The target, a Toprim domain-containing protein from Methanomicrobia: MNKSNRGTRGDDCETYLELANVVQEMCDLVDAVVVEGIHDKEALKGMGIKKEIVMYSSGSSFVGFVDYLRRRHKRVVILTDYDRAGKRINKKLSAGLERAGIKVEWRYRKEIGRILGTRGLKCIESINSFRNKVFVLQEINRRI

The starting binder, a 65-residue minibinder: MEGLSPEEREELREFIEEQIEMLEYAIEQYRKKLASGKTSENWREFALDMIREATEQIRQFREML

The two are predicted to dock like this:
């Protein structure tokens, strides 16, 4: 009897559903989502986001990035990781975007961080792990 | 399931059954929220896609049993 395994997978499914709900509500409000890298972008695409997902990379001009968003979007959410570096990037981007007249919706970032934090996770790409635990058929096919 | 011991085959069956139960639970939760009438167009589209994919995976899992 593996009741602990069923409970663990039930918790992962609940986490996935909770994240998906927040992400879809977020996309009703914002024009674009800002992430750090390609793995974060792919994780959010897996949640069905239809709004633009824009990557802020360390190789990009900060001024150019802010100008790109200003010309296209009025309301964004910043989903950088919740570690020290990701929080620093969020603070920098929030200040620059607000100065440029772009509204930064911080509450969705906060809620996603809370959900991930209840599982001890700080990375946006970690959302993939919950989706993969719900939709595992490809993994089984490789083992057969 | 060829090449598996009886014990390995039973473990795979239990895993598959657990996946089906989890997928059925997810479908139920999304259907309940859809029925509430408190969802956006984007949320409804996502939920229906998730239900469709989960339903197909359940079908494929059942064929493995």
């Amino acid at each position: 009897m593996n009741k602990s395994n069923r409970g663990t997978r039930g918790d992962d499914c609940e986490t996935y559903l909770e994240l998906a709900n927040v992400v879809q509500e977020m996309c009703d409000l914002v024009d674009a989502v800002v992430v750090e890298g390609i793995h974060d972008k792919e994780a959010l695409k897996g949640m069905g986001i239809k709004k633009e997902i824009v990557m802020y990379s360390s190789g990009s001009s900060f001024v150019g990035f802010v100008d790109y968003l200003r010309r296209r979007h009025k309301r964004v959410v910043i989903l950088t990781d919740y570690d020290r570096a990701g929080k620093r990037i969020n603070k920098k981007l929030s200040a620059g975007l607000e100065r440029a007249g772009i509204k930064v919706e911080w509450r969705y970032r906060k809620e996603i961080g809370r959900i991930l934090g209840t599982r001890g996770l700080k990375c946006i790409e970690s959302i993939n792990s919950f989706r993969n635990k719900v939709f595992v058929l490809q993994e089984i096919n490789r083992r057969i | 399931m060829e090449g598996l011991s009886p014990e390995e085959r039973e473990e795979l069956r239990e895993f598959i059954e657990e996946q089906i139960e989890m997928l059925e639970y997810a479908i139920e939760q999304y259907r309940k929220k859809l029925a509430s009438g408190k969802t956006s167009e984007n949320w409804r589209e996502f939920a229906l896609d998730m239900i469709r994919e989960a339903t197909e995976q359940i079908r494929q899992f059942r064929e493995m049993l």

The binder's two helices lie across a largely helical site. One part is a target stretch that includes Arg9, Cys13, Glu14, Leu17, Asn21, Gln24 and Asp28. The other, near the target's C-terminus, presents the hydrophobic residues Val134, Phe135, Val136 and Leu137. All structures and binding effects here are model predictions, and experiments could show otherwise.

Each variant carries mutations in the binder and is compared with the reference, the best design up to that point, beginning with the starting binder.

What does F15M/E53M do? On the binder, Phe15 in the first helix grazes target Arg9, Val136 and Ile140, while Glu53 in the second rests against target Phe135.

Result: Predicted affinity is lower, and the variant has no reliable placement on the target. Losing either the ring or the charge could be responsible. The starting binder remains the reference.

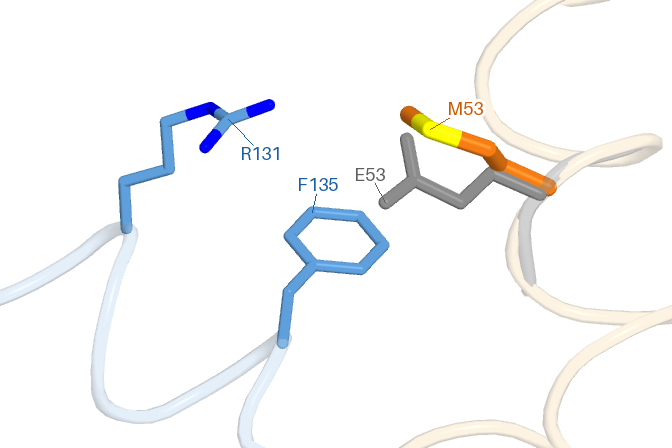
E53M beside target Arg131 and Phe135, with the old side chain in gray, the new one in orange and target residues in blue. Each close-up shows one of several predicted models, with close polar atoms joined by dashes; only those that persist from model to model count as bonds in the text.

How does Y25W fare? Binder Tyr25, in the first helix, lies against target Glu14 and hydrogen-bonds to it.

Result: The variant has lower predicted affinity and is set aside. Its position on the target is uncertain, so there are no dependable new contacts to explain the drop.

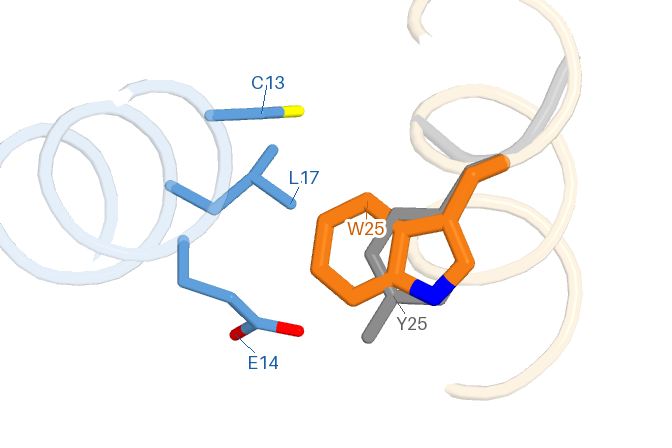
Y25W near target Cys13, Glu14 and Leu17, with the variant overlaid on the reference's pose.

What about Y25W/M50F? Binder Tyr25 again starts out bonded to target Glu14, and Met50, in the second helix, touches target Phe135.

Result: Predicted affinity is much higher, and this becomes the reference. Trp25 spreads over target Arg6, Cys13, Glu14 and Leu17, while Phe50 reaches target Tyr16, Leu17, Val134 and Phe135. Binder Tyr30 gains a hydrogen bond to target Asn21 as Lys33 loses its own, and binder Leu23 leaves target Val134. Since Y25W alone scores no gain, adding M50F makes the difference, probably because the ring bridges both parts of the site. Whether Trp25 helps alongside it is untested.

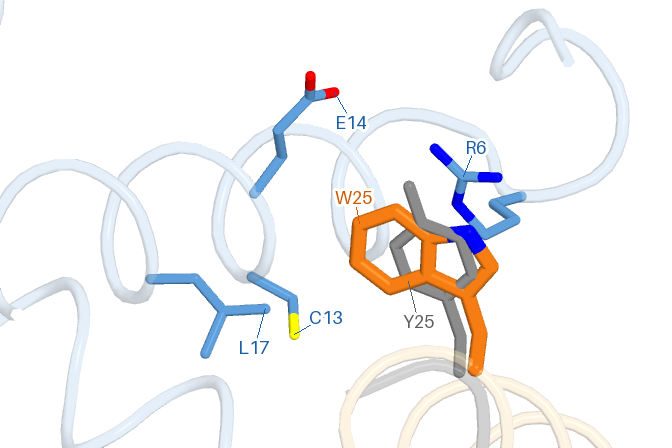
Y25W with target Arg6, Cys13, Glu14 and Leu17.

What follows from E45D? Binder Glu45, early in the second helix, forms a salt bridge with target Lys50.

Result: Predicted affinity is about the same, and the reference stands. Asp45 keeps the salt bridge, suggesting that either length of acid can reach the flexible lysine. Binder Trp25 also picks up a contact with target Met1.

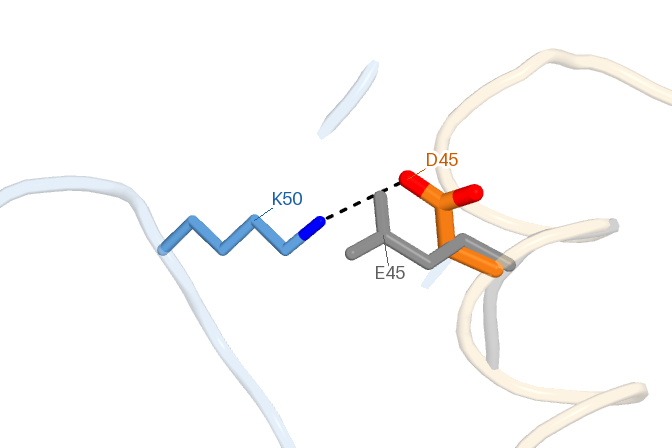
E45D and target Lys50.

How does F46L compare? Binder Phe46, in the second helix, sits against target Tyr16, Ala20, Gln24 and Met47.

Result: Predicted affinity falls far lower, with no trustworthy bound arrangement, so Phe46 stays. Leucine is also hydrophobic, but it probably cannot cover this patch as a broad, flat ring does.

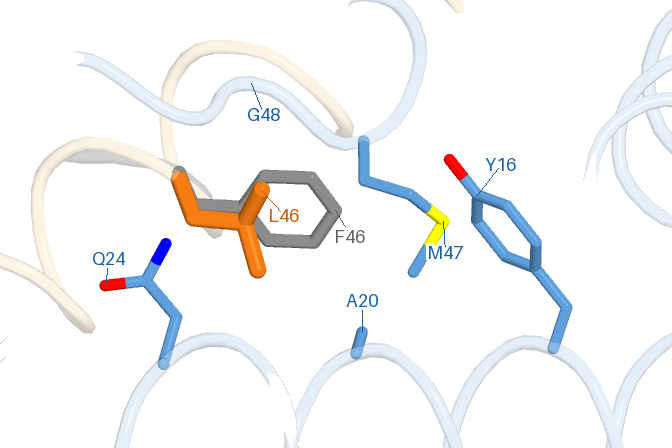
F46L among target Tyr16, Ala20, Gln24, Met47 and Gly48.

What happens with F15M/F50M? Binder Phe15 now leans on target Arg9, Val136 and Ile140, and Phe50 on target Tyr16, Leu17, Val134 and Phe135.

Result: The pair gives much lower predicted affinity and no clear docking position, and it is dropped. Flexible methionines may fill these surfaces less well than rigid rings. Returning to Met50 undoes the earlier change there, but F15M may share the blame.

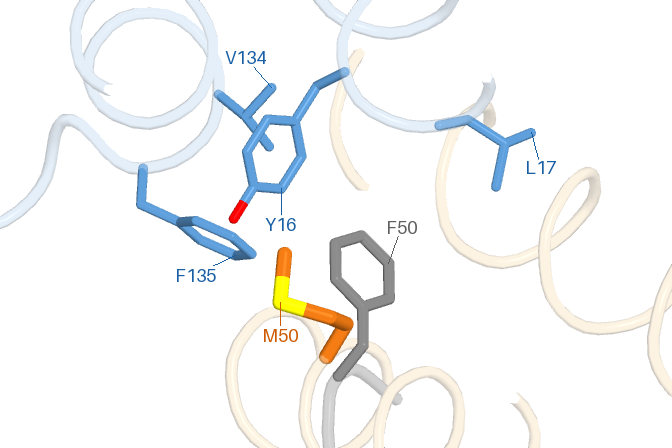
F50M with target Tyr16, Leu17, Val134 and Phe135.

What is the effect of L12F/A54T? Binder Leu12, in the first helix, brushes target Ile140 and Ile144, and Ala54, in the second, only just reaches target Phe135.

Result: Predicted affinity is far lower, and neither mutation is kept. The binder docks differently, with Phe12 against target Asp67 and Tyr68 and Thr54 making no consistent contact. Added bulk at either position might disturb the original fit.

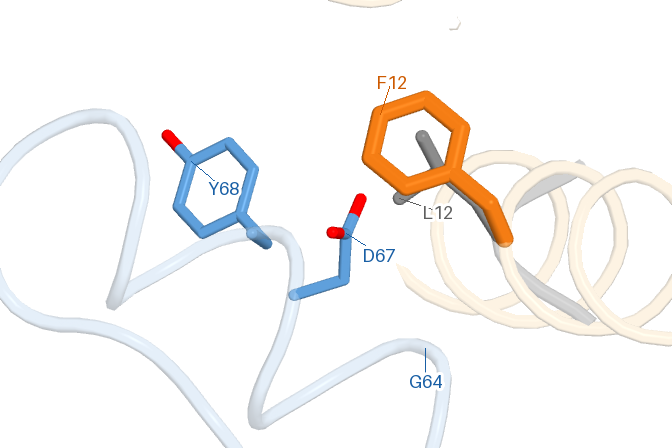
L12F near target Gly64, Asp67 and Tyr68, with the reference binder overlaid on the variant's pose.

Where does F15V/N42D lead? Binder Phe15 contacts target Arg9, Val136 and Ile140, while Asn42, at the start of the second helix, hydrogen-bonds to target Asp28.

Result: The variant cannot be placed with confidence and is discarded, its predicted affinity much lower. Valine offers less surface than phenylalanine, and Asp42 would face another negative charge. Either could account for the loss.

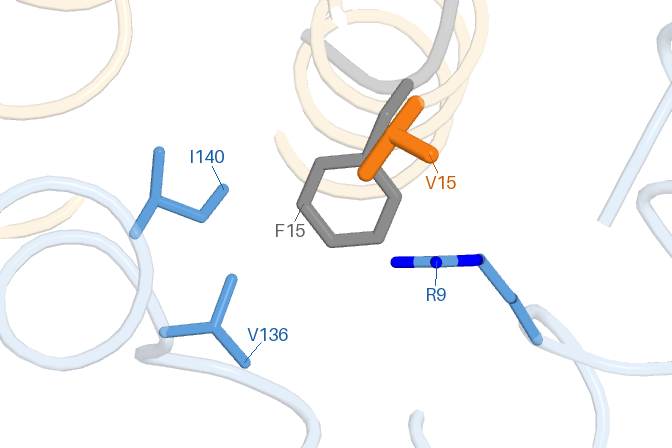
F15V with target Arg9, Val136 and Ile140.

What does Q57L change? Binder Gln57, late in the second helix, lies against target Phe135 and Leu137.

Result: Predicted affinity is much lower, so Gln57 is retained. Leu57 touches the same two residues, and the contacts leave the drop unexplained. Hydrophobic neighbors do not guarantee that a hydrophobic replacement will help.

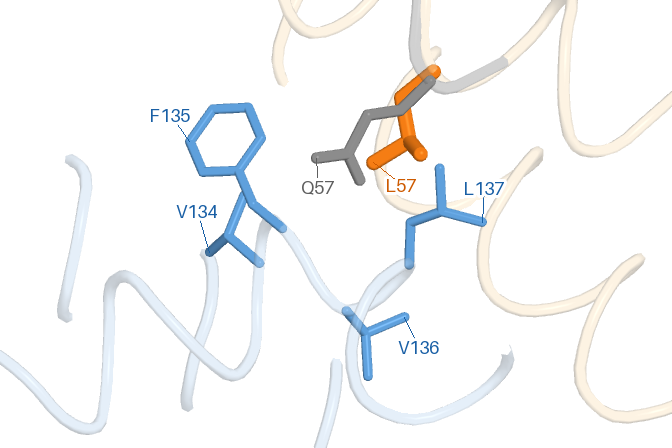
Q57L beside target Val134, Phe135, Val136 and Leu137.

And Q57R? This mutation replaces the same binder glutamine, next to target Phe135 and Leu137, with a longer, positively charged side chain.

Result: Here too predicted affinity is far lower, and the reference is unchanged. Arg57 hydrogen-bonds to the backbone of target Phe135, and binder Met64 meets target Ile140. However, binder Gln29, Tyr30 and Gln60 lose their respective contacts with target Leu17, Asn21 and Leu137. Accommodating arginine may unsettle the wider interface.

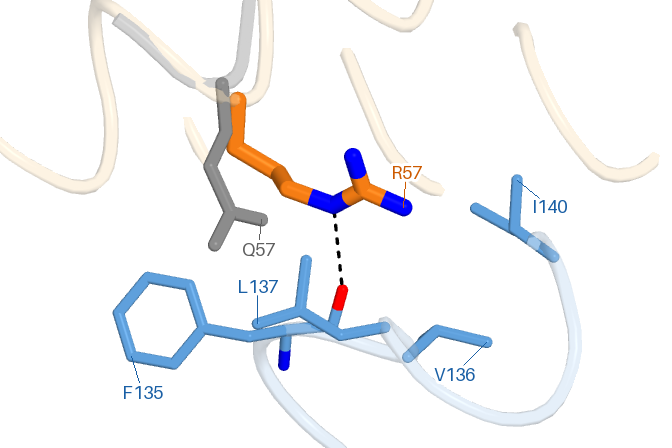
Q57R with target Phe135, Val136, Leu137 and Ile140.

How does Q19N turn out? Binder Gln19, in the first helix, rests on target Arg9 and Val136.

Result: There is little change in predicted affinity, and the mutation is not adopted. The shorter Asn19 only skims those residues, which suggests that close contact here contributes little.

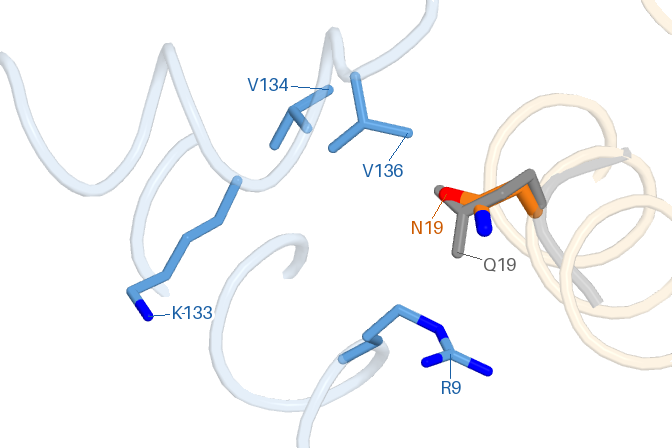
Q19N near target Arg9, Lys133, Val134 and Val136.

What comes of E18Q? Binder Glu18, in the first helix, forms a salt bridge with target Arg9 in the starting design but has no persistent target contact in the reference.

Result: Predicted affinity holds roughly level, and Glu18 stays. Gln18 makes no lasting contact either, so the charge appears dispensable in this arrangement.

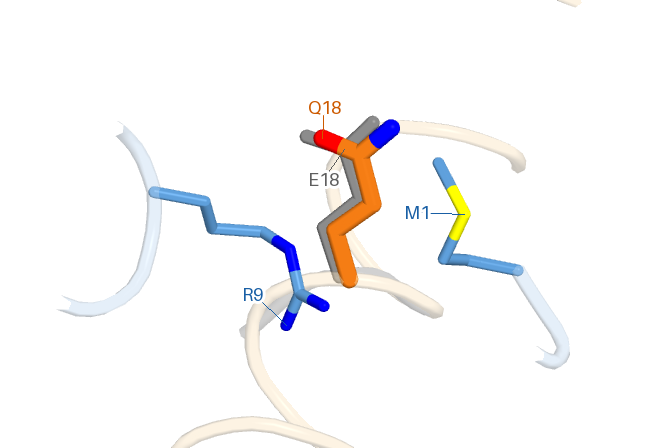
E18Q with target Met1 and Arg9.

What does Y30L bring? Binder Tyr30, late in the first helix, lies against target Leu17 and hydrogen-bonds to its backbone and to target Asn21.

Result: Predicted affinity is higher, making Y25W/M50F/Y30L the new reference. Leu30 itself only grazes target Leu17, but binder Lys33 regains its hydrogen bond to Asn21 and Phe46 now reaches Leu17. Binder Trp25 and Gln29 lose contact with Leu17, and Phe46 with target Met47. The smaller side chain may let its neighbors settle more favorably, outweighing the lost hydrogen bonds.

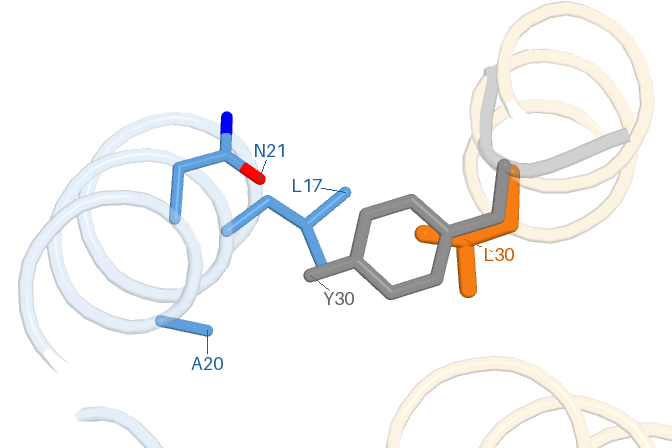
Y30L beside target Leu17, Ala20 and Asn21.

How does E21F/K33E perform? In the binder's first helix, Glu21 makes glancing contact with target Arg6, and Lys33 hydrogen-bonds to target Asn21.

Result: Much lower predicted affinity comes with no dependable model of the complex, and the pair is rejected. One mutation removes a charge near an arginine and the other reverses a charge, but this variant cannot separate their effects.

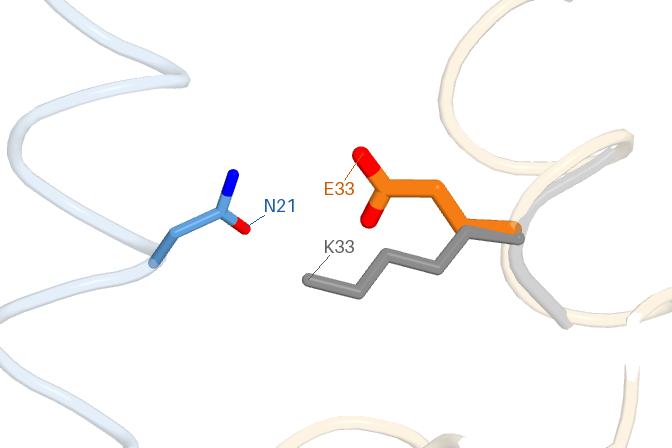
K33E and target Asn21, with the variant overlaid on the reference's pose.

What does K33E do alone? Only binder Lys33, with its hydrogen bond to target Asn21, is replaced.

Result: Predicted affinity is again far lower, so Lys33 remains. The binder takes a different pose, in which Glu33 has no stable target partner. Glutamate cannot donate a hydrogen bond as lysine does, and it may be repelled by target Glu25, which pairs with Lys33 in the starting design. This mutation could be enough to explain the previous result.

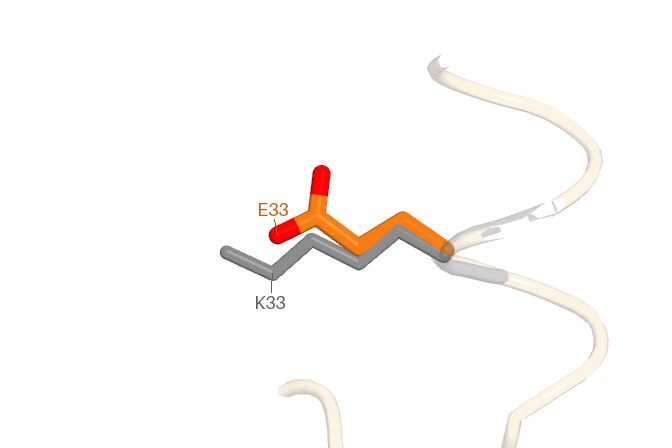
K33E, with the reference binder overlaid on the variant's pose and no target residue close enough to draw.

How about Q57N? In the current reference, binder Gln57 touches target Phe135 and Leu137 and hydrogen-bonds to the Leu137 backbone.

Result: Predicted affinity is essentially unchanged, and the reference stands. Asn57 keeps only the contact with Leu137, without the hydrogen bond, and binder Leu23 loses touch with target Phe135. That bond therefore seems optional. Taken with the leucine and arginine variants, this suggests a preference for a neutral polar side chain.

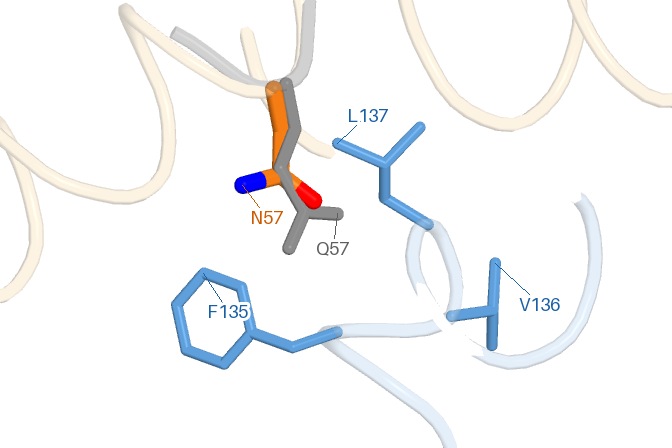
Q57N with target Phe135, Val136 and Leu137.

What happens with E18S/F50H? Binder Glu18 now lightly touches target Asn5 and Arg6, while Phe50 nestles among target Tyr16, Leu17, Val134 and Phe135.

Result: The variant is passed over, with far lower predicted affinity. Ser18 skims target Asn5, Arg6 and Arg9. His50 hydrogen-bonds to target Tyr16 and still touches Phe135, but loses Leu17 and Val134, and binder Phe46 also loses Leu17. A smaller, polar ring in this hydrophobic spot is the likelier cause, although E18S is not tested separately.

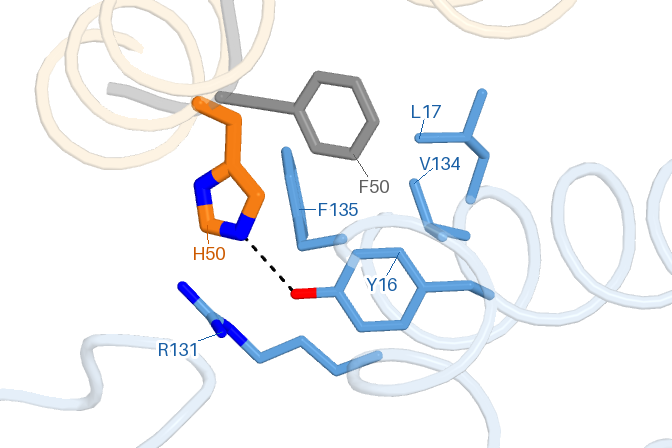
F50H among target Tyr16, Leu17, Arg131, Val134 and Phe135.

What is the effect of F50W? It enlarges the binder ring that sits against target Tyr16, Leu17, Val134 and Phe135.

Result: Predicted affinity ends up much lower, and Phe50 is kept. Trp50 retains target Leu17, Val134 and Phe135 but trades Tyr16 for Cys13, while binder Trp25 gains target Met1. The larger ring probably has to sit differently in a space better matched to phenylalanine.

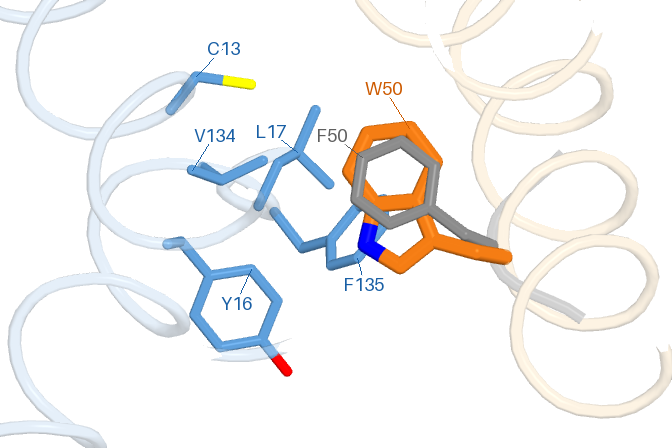
F50W with target Cys13, Tyr16, Leu17, Val134 and Phe135.

The best design overall is Y25W/M50F/Y30L, with a confidently modelled interface and much higher predicted affinity than the starting binder.

Its sequence is: MEGLSPEEREELREFIEEQIEMLEWAIEQLRKKLASGKTSENWREFALDFIREATEQIRQFREML

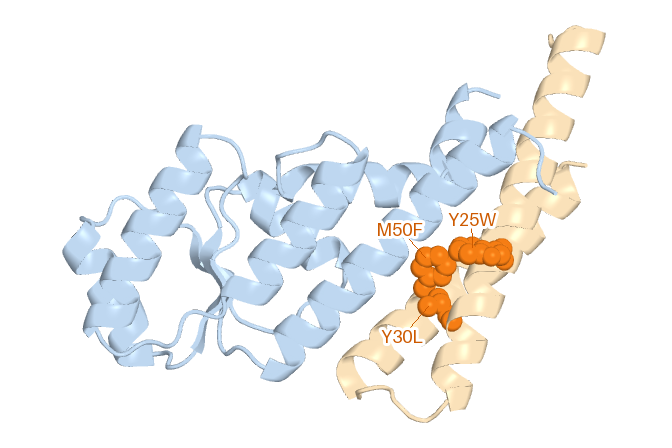
The whole final complex, with the target in pale blue, the binder in pale orange and the side chains that differ from the start as orange spheres.

For this target, the predictions favor an aromatic center made of binder Phe46 and Phe50. Phe46 covers target Tyr16, Leu17, Ala20 and Gln24, and Phe50 links Tyr16 and Leu17 to Val134 and Phe135. Binder Trp25 fits over target Cys13 and Glu14 when Phe50 is present, and leucine is preferred to tyrosine at binder position 30. Binder Phe15, against target Arg9, Val136 and Ile140, looks worth keeping, though it is only ever changed alongside another residue.

Around that center, the predictions favor binder Lys33 facing target Asn21 and a neutral amide at binder position 57 beside target Leu137. Binder Ser40 and Asn42 hydrogen-bond to target Asp28, and Trp43 to Asn21, though none is tested alone. Binder positions 18, 19 and 45 tolerate conservative substitutions. The changes to avoid in the binder are leucine at 46, tryptophan and probably histidine or methionine at 50, glutamate at 33, and leucine or arginine at 57.